Scientist: The target is 7,8-dihydroneopterin aldolase from Hyphomicrobiales, possibly just one domain of it. Where does the starting nanobody sit on it?

Target sequence: MQLARWIRGASGARAMIDFPARALDLKTTRSRRVDKVVLKDLSIFARHGLFDAEAELGQRFFIDVEIGADLSVAEERDDADGTIDWADLVETVTKAFTERRYKLVEAAANAVAAAVFVKFRIAQRVRVEIRKPSAPIEAIFSHTAIIVERERPRF

Starting nanobody: QVQLVESGGGLVQAGGSLRLSCAASGNIYLPLSVGWYRQTPGSQRELVATINLLTSPYAGNTNYVDSVKGRFTISGDNAKNTVYLQMSSLKPEDTAVYYCNLRELVGPGGKEEDYWGQGTQVTVSS

Co-folded model of the target and the binder:
């Protein structure tokens, strides 16, 4: 499918003169497909944290994962090969989060993002949020959280 | 099959600068690291610089051999599928064949593969 025919048909000559130059400058930030596969509020018990008490007692964490991918093949062909299986995603995230202890939630979040890229070829972007409602801080809050955002590594 | 092609080598006076390029072609499932190595006749290839493409900022994503720290910089341009080694303050000891390396996973099964270019000669005259 040639996208240029749609642009020329819809926007006319003035838009084409300005549009191609700016479009070329912005191509690395313009995924035309911003579809998302979402896992929200996955609850996992783990012993991450800087303090010895966190390693000894553990606590519950909550994980959100949003995966940016082009899902057009799955939507057009009704074919599971064009998407990300939620059961596989849950398993991948859980394994990455629990296979080792991390002192920093930042490191755990990075490990989860990396595991998503390893497992799922169509994953182009990943946002991982890990919430820590029981952080050992003498204050009142719903939770603390770390959010990492990654694009699939490219050469 | 992935192929790597280095360029930018040549003859340069001591104290000079060169920029090496490594262009990749072929399908890459998930690149893990890219780097530059160098070799003199009769020696094994020596790591010069690497970029770890999967680690977090806290793990550090570049690593340099001590002899080039502060003089060489590894970088990349994803749009061009190209990795660079900017070399400055060159010394005769930097004379070697420089090789580009890519380590990748070739699929979700976790098998790693190493790819090497054919090398580019760098010669630093005193």
């Amino acid at each position: 499918m040639q996208l240029a025919r749609w642009i020329r048909g819809a926007s006319g000559a003035r838009a084409m003169i300005d549009f191609p130059a700016r479009a070329l400058d912005l191509k690395t930030t313009r995924s035309r497909r911003v579809d998302k596969v979402v896992l929200k509020d996955l609850s996992i018990f783990a012993r991450h944290g800087l303090f010895d008490a966190e390693a000894e007692l553990g606590q519950r964490f909550f994980i959100d994962v949003e995966i940016g991918a082009d899902l057009s093949v799955a939507e057009e062909r009704d074919d599971a090969d064009g998407t990300i299986d939620w059961a596989d995603l849950v398993e991948t995230v859980t394994k990455a989060f629990t296979e080792r202890r991390y002192k920093l939630v930042e490191a755990a979040a990075n490990a989860v993002a990396a595991a998503v890229f390893v497992k799922f070829r169509i994953a182009q972007r990943v946002r991982v949020e890990i919430r820590k409602p029981s952080a050992p801080i003498e204050a009142i809050f719903s939770h603390t959280a770390i959010i990492v955002e990654r694009e699939r590594p490219r050469f | 099959q992935v192929q790597l092609v280095e360029s930018g080598g040549g003859l340069v006076q001591a104290g000079g600068s060169l920029r090496l390029s490594c262009a990749a072609s072929g399908n890459i499932y998930l690149p893990l690291s890219v780097g530059w190595y160098r070799q003199t006749p009769g020696s094994q290839r020596e790591l010069v610089a690497t970029i770890n493409l999967l680690t977090s900022p806290y793990a550090g994503n570049t690593n340099y051999v001590d002899s080039v720290k502060g003089r060489f910089t590894i970088s990349g341009d994803n749009a061009k599928n190209t990795v660079y080694l900017q070399m400055s303050s060159l010394k005769p000891e930097d004379t070697a064949v420089y090789y580009c390396n890519l380590r990748e996973l070739v699929g979700p099964g976790g098998k790693e593969e190493d790819y090497w270019g054919q090398g580019t000669q760098v010669t630093v005259s005193s």

Colleague: Against a helix around target Val118 and the C-terminal tail, Arg152 to Phe155. Numbering is sequential along each chain, with no antibody scheme. All structures and binding effects here are predictions, not measurements.

Scientist: What does L30S+P31L do in the binder's CDR1?

Colleague: Leu30 rests against target Phe117, Val118, Arg152 and Pro153, and Pro31 against target Pro153 and Arg154. The calculation strongly disfavors the variant and finds no reliable placement for it. Serine probably covers that largely nonpolar patch poorly, though losing proline's rigidity may also matter.

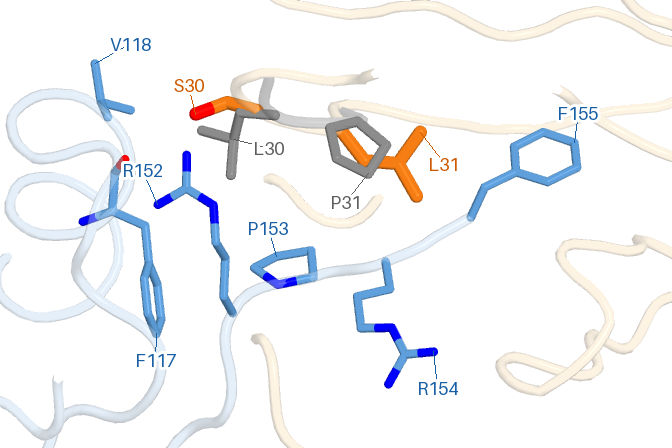
L30S+P31L, with old side chains in gray, new ones in orange, and target Phe117, Val118 and Arg152 to Phe155 in blue. Only one of the repeated predictions is pictured each time, with dashes for its possible hydrogen bonds; a bond that most other predictions lack is treated as absent in the text.

Scientist: And L102P+L105R, in CDR3?

Colleague: Binder Leu102 touches target Phe155, and binder Leu105 touches target Val118. This pair is heavily disfavored against the start, and its docking is uncertain. Proline may distort the loop, while arginine brings charge to a hydrophobic contact.

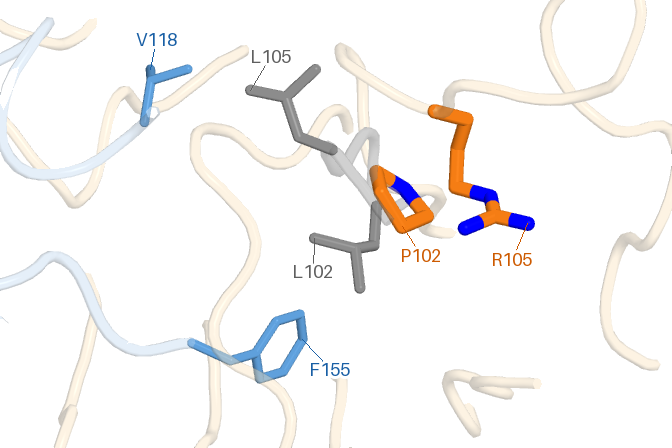
L102P+L105R with target Val118 and Phe155.

Scientist: How does P31F+P57R compare?

Colleague: Binder Pro31 lies on target Pro153 and Arg154, while Pro57 in CDR2 only grazes target Arg150. The variant is disfavored. The binder shifts, Phe31 meets target Arg154 and Phe155, and Arg57 finds no lasting partner. Binder Leu4 and Ile28 lose target Phe155, and binder Asn78 gains packing there but loses its hydrogen bond to the target's Arg154 backbone. The larger ring may disturb the fit around the tail.

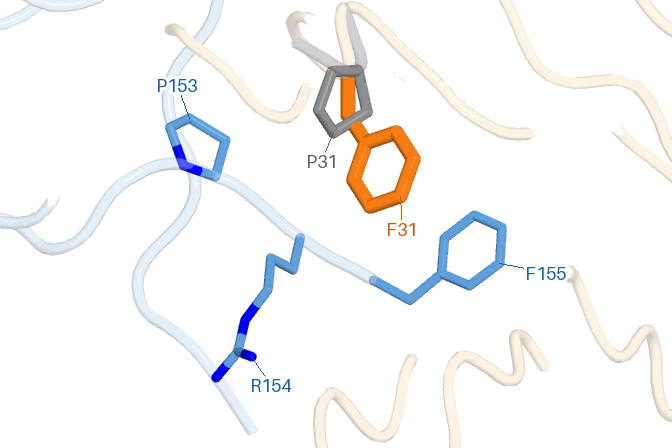
P31F with target Pro153, Arg154 and Phe155.

Scientist: What about Y58R+P108M?

Colleague: Tyr58 in CDR2 contacts target Glu106, and Pro108 in CDR3 contacts target Lys119. The calculation disfavors this by a wide margin, leaving no trustworthy contacts to inspect. The proline may help shape CDR3, but its effect cannot be separated from the tyrosine's.

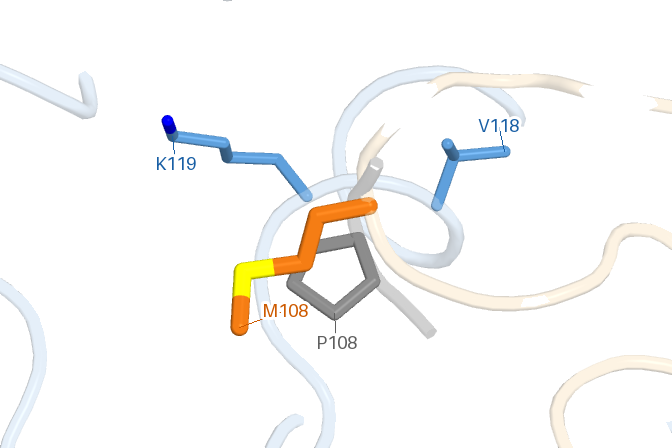
P108M with target Val118 and Lys119.

Scientist: Suppose the changes are L30A+L102F.

Colleague: Binder Leu30 spans the target's helix and tail, and binder Leu102 adjoins target Phe155. This variant is strongly disfavored, with no dependable pose. Alanine is probably too short to bridge the two surfaces, and phenylalanine might crowd the tail.

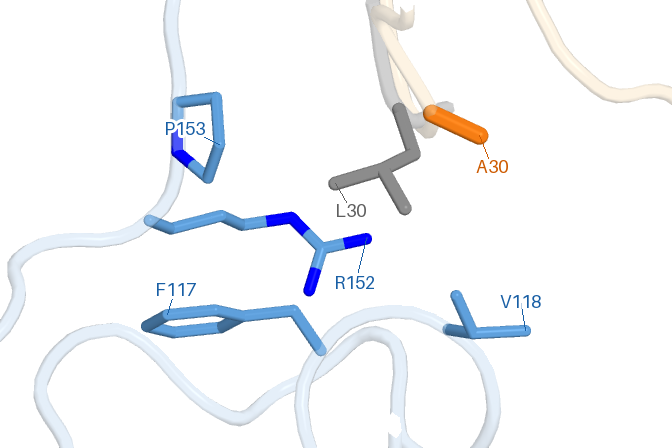
L30A with target Phe117, Val118, Arg152 and Pro153.

Scientist: What happens with Y29D+S56Q?

Colleague: Tyr29 in CDR1 hydrogen-bonds to the backbone of target Val118, leans on target Arg121, and uses its own backbone to bond to target Arg152. Ser56 in CDR2 brushes target Asn110 and Arg150. The pair is heavily disfavored, so the start remains the current lead. No clear pose emerges. Aspartate lacks tyrosine's reach and packing surface, but the longer glutamine could also be responsible.

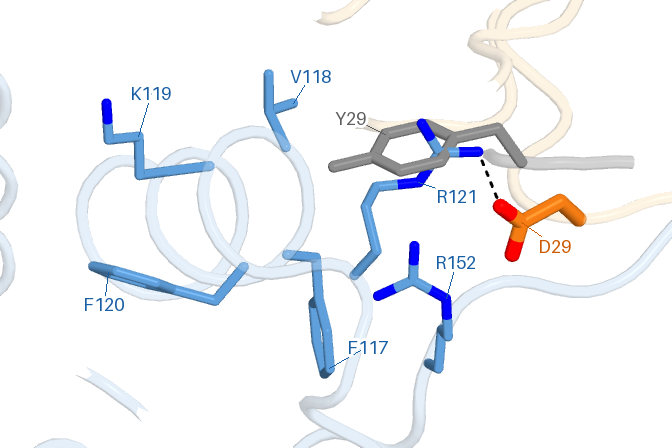
Y29D with target Phe117 to Arg121 and Arg152.

Scientist: And P57I+G107S?

Colleague: Binder Pro57 grazes target Arg150, and Gly107 in CDR3 has no consistent contact. The calculation favors this variant, which becomes the current lead. Ile57 packs against target Arg150 and Glu151, while Ser107 just reaches target Val118. The pose shifts: binder Leu30 gains target Ala114, binder Pro31 gains target Phe155, and binder Leu54 gains target Phe117. Binder Tyr29 gives up its hydrogen bonds and packing. Closer CDR2 packing plausibly outweighs that loss, though neither change is tested alone.

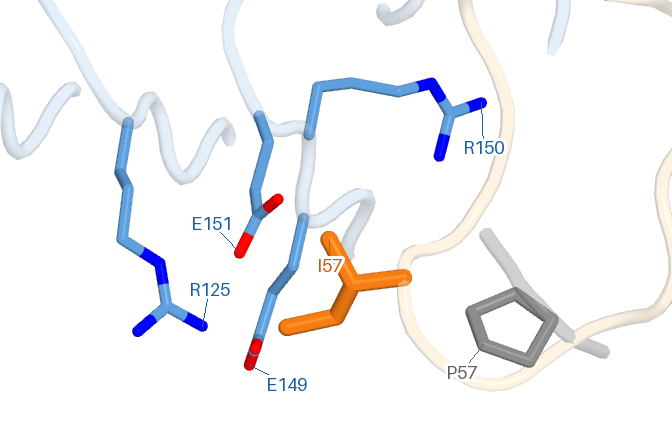
P57I with target Arg125, Glu149, Arg150 and Glu151.

Scientist: On that background, what does P31L+G109R do?

Colleague: Binder Pro31 now lies along target Pro153, Arg154 and Phe155. Gly109 in CDR3 lightly touches target Glu99, Arg100 and Ala115. The variant is strongly disfavored and cannot be placed with confidence. Leucine may loosen CDR1, or arginine may not fit where glycine does.

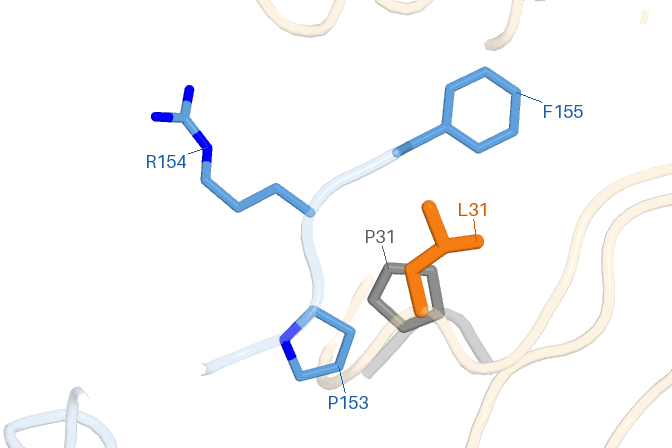
P31L with target Pro153, Arg154 and Phe155.

Scientist: How about Y29E+L102R?

Colleague: Binder Tyr29 now only skims target Arg121 and Arg152, while binder Leu102 still meets target Phe155. The calculation disfavors the pair. Glu29 does form a salt bridge with target Arg121, Arg102 hydrogen-bonds to the backbone of target Phe155, and binder Leu53 gains contact with that residue. But binder Ala24, Ile28 and Pro31 all lose it. The new polar bonds apparently fail to repay the lost nonpolar enclosure.

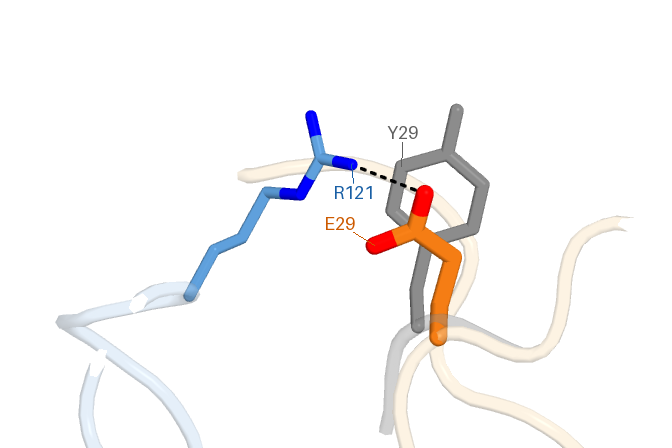
Y29E with target Arg121.

Scientist: What does Y29K+T55G give?

Colleague: Binder Tyr29 has those same light contacts, and Thr55 in CDR2 brushes target Glu149 and Arg150. This pair is favored and is carried forward. Lys29 skims target Val118 and Arg121, and Gly55 keeps threonine's faint contacts. Binder Asn78 gains packing against target Phe155, while binder Pro31 loses target Arg154. These small differences don't explain the result, though glycine might let CDR2 relax.

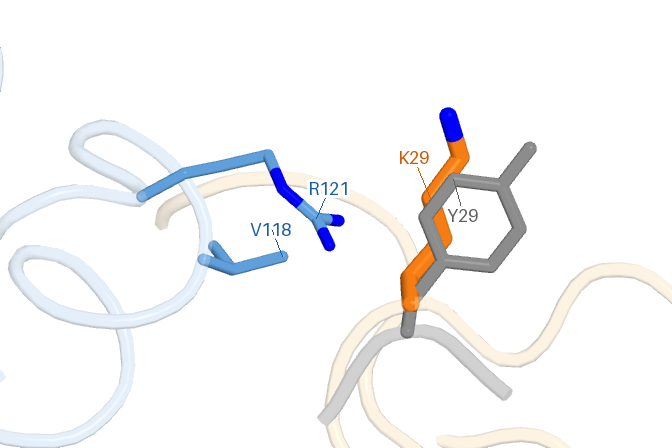
Y29K with target Val118 and Arg121.

Scientist: And Y58G+S107R?

Colleague: In the current lead, binder Tyr58 packs against target Glu149 and hydrogen-bonds to it, while binder Ser107 grazes target Val118. Favored by the calculation, this variant takes over as the current lead. Gly58 has no steady partner and Arg107 only grazes the same valine, but binder Ile57 now reaches target Arg125. Removing the ring may let the neighboring isoleucine settle, although the arginine could contribute too.

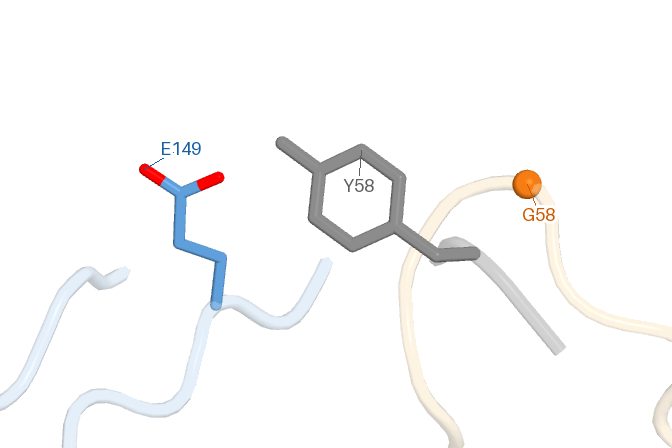
Y58G with target Glu149.

Scientist: What comes of L30I+G55L?

Colleague: Binder Leu30 nestles among target Ala114, Phe117, Val118 and Pro153, and binder Gly55 lies lightly against target Glu149 and Arg150. The calculation strongly disfavors the variant and gives no convincing pose. Isoleucine is also hydrophobic but branches nearer the backbone, so shape may matter. Alternatively, leucine may crowd CDR2.

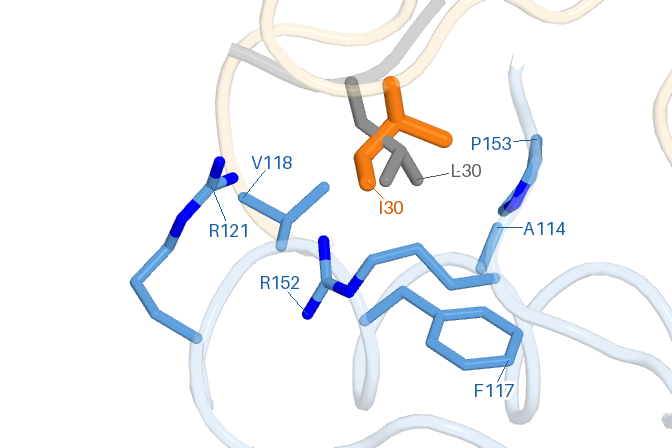
L30I with target Ala114, Phe117, Val118, Arg121, Arg152 and Pro153.

Scientist: How does L32F+L54V fare?

Colleague: Leu32 in CDR1 just reaches target Ala114. Leu54 in CDR2 packs against target Ala114, Phe117, Arg150 and Pro153, and its backbone hydrogen-bonds to that arginine. The pair is heavily disfavored, and its position on the target is unresolved. Valine may fall short of the patch, or phenylalanine may be too bulky beside it.

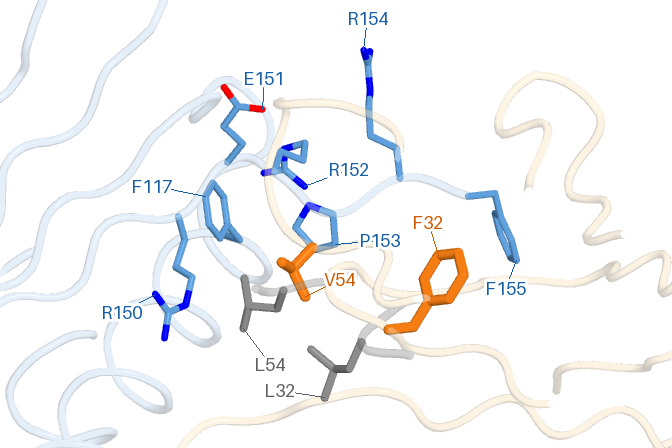
L32F+L54V with target Phe117 and Arg150 to Phe155.

Scientist: What about V34M+G110W?

Colleague: Val34 in CDR1 touches target Phe155, and the backbone of Gly110 in CDR3 hydrogen-bonds to target Arg100. This is disfavored by a large margin, without a reliable pose. Both changes add bulk, which could obstruct the tail or disturb the CDR3 turn.

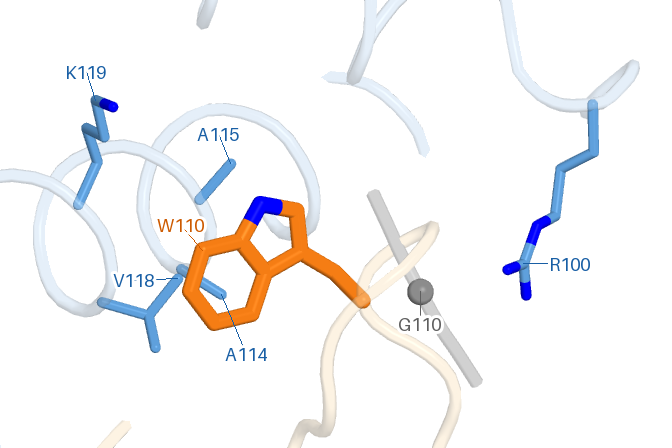
G110W with target Arg100, Ala114, Ala115, Val118 and Lys119.

Scientist: And L30Q+G109S?

Colleague: Binder Leu30 occupies the hydrophobic patch around target Phe117, and the backbone of binder Gly109 now hydrogen-bonds to target Arg100. The calculation strongly disfavors this pair and cannot place it securely. A polar amide probably suits the patch poorly, and serine may restrict a turn that glycine allows.

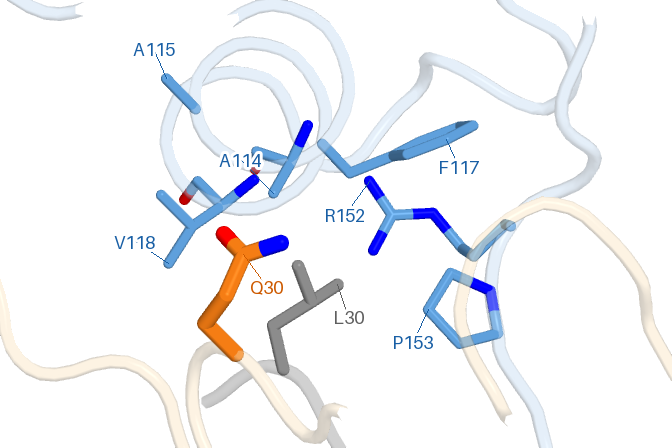
L30Q with target Ala114, Ala115, Phe117, Val118, Arg152 and Pro153.

Scientist: Which design is best overall?

Colleague: The one carrying Y29K+T55G+P57I+Y58G+G107R. The calculation strongly favors it over the start, and its interface is predicted with confidence.

Final sequence: QVQLVESGGGLVQAGGSLRLSCAASGNIKLPLSVGWYRQTPGSQRELVATINLLGSIGAGNTNYVDSVKGRFTISGDNAKNTVYLQMSSLKPEDTAVYYCNLRELVRPGGKEEDYWGQGTQVTVSS

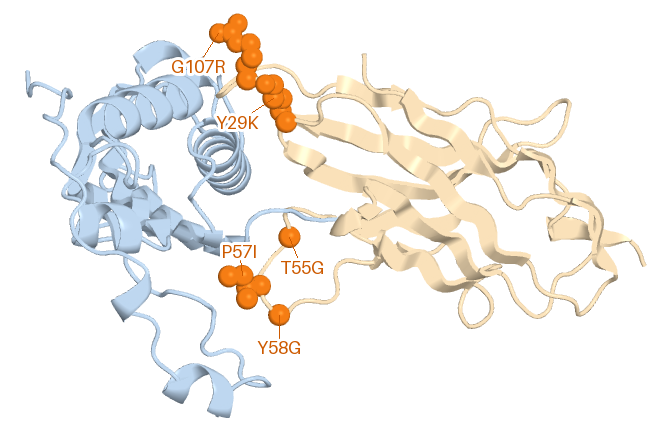
The final complex, with the target in pale blue, the binder in pale orange and side chains that differ from the start as orange spheres.

Scientist: So what does this target want from a binder?

Colleague: The predictions favor nonpolar cover for the helix and tail. Binder Leu30 and Leu54 share target Ala114, Phe117 and Pro153, while binder Leu105 and Pro108 flank target Val118. Target Phe155 is enclosed by binder Ala24, Ile28, Pro31 and Val34, along with framework Asn81 and Asn78, the latter also hydrogen-bonding to its backbone.

At the edges, they favor a design with binder Ile57 against target Arg125 and Glu149 to Glu151, and glycines nearby at binder positions 55 and 58. Binder Gly109 and Gly110 offer backbone hydrogen bonds to target Arg100, and the lightly engaged binder positions 29 and 107 accept positively charged side chains.

They disfavor variants that make binder Leu30 smaller, polar or differently branched, shorten Leu54, replace Pro31 or the nonpolar CDR3 residues, or enlarge Gly109 or Gly110. Trading packing around target Phe155 for polar bonds is also disfavored. Because every change comes paired with another, these preferences at single positions remain inferences.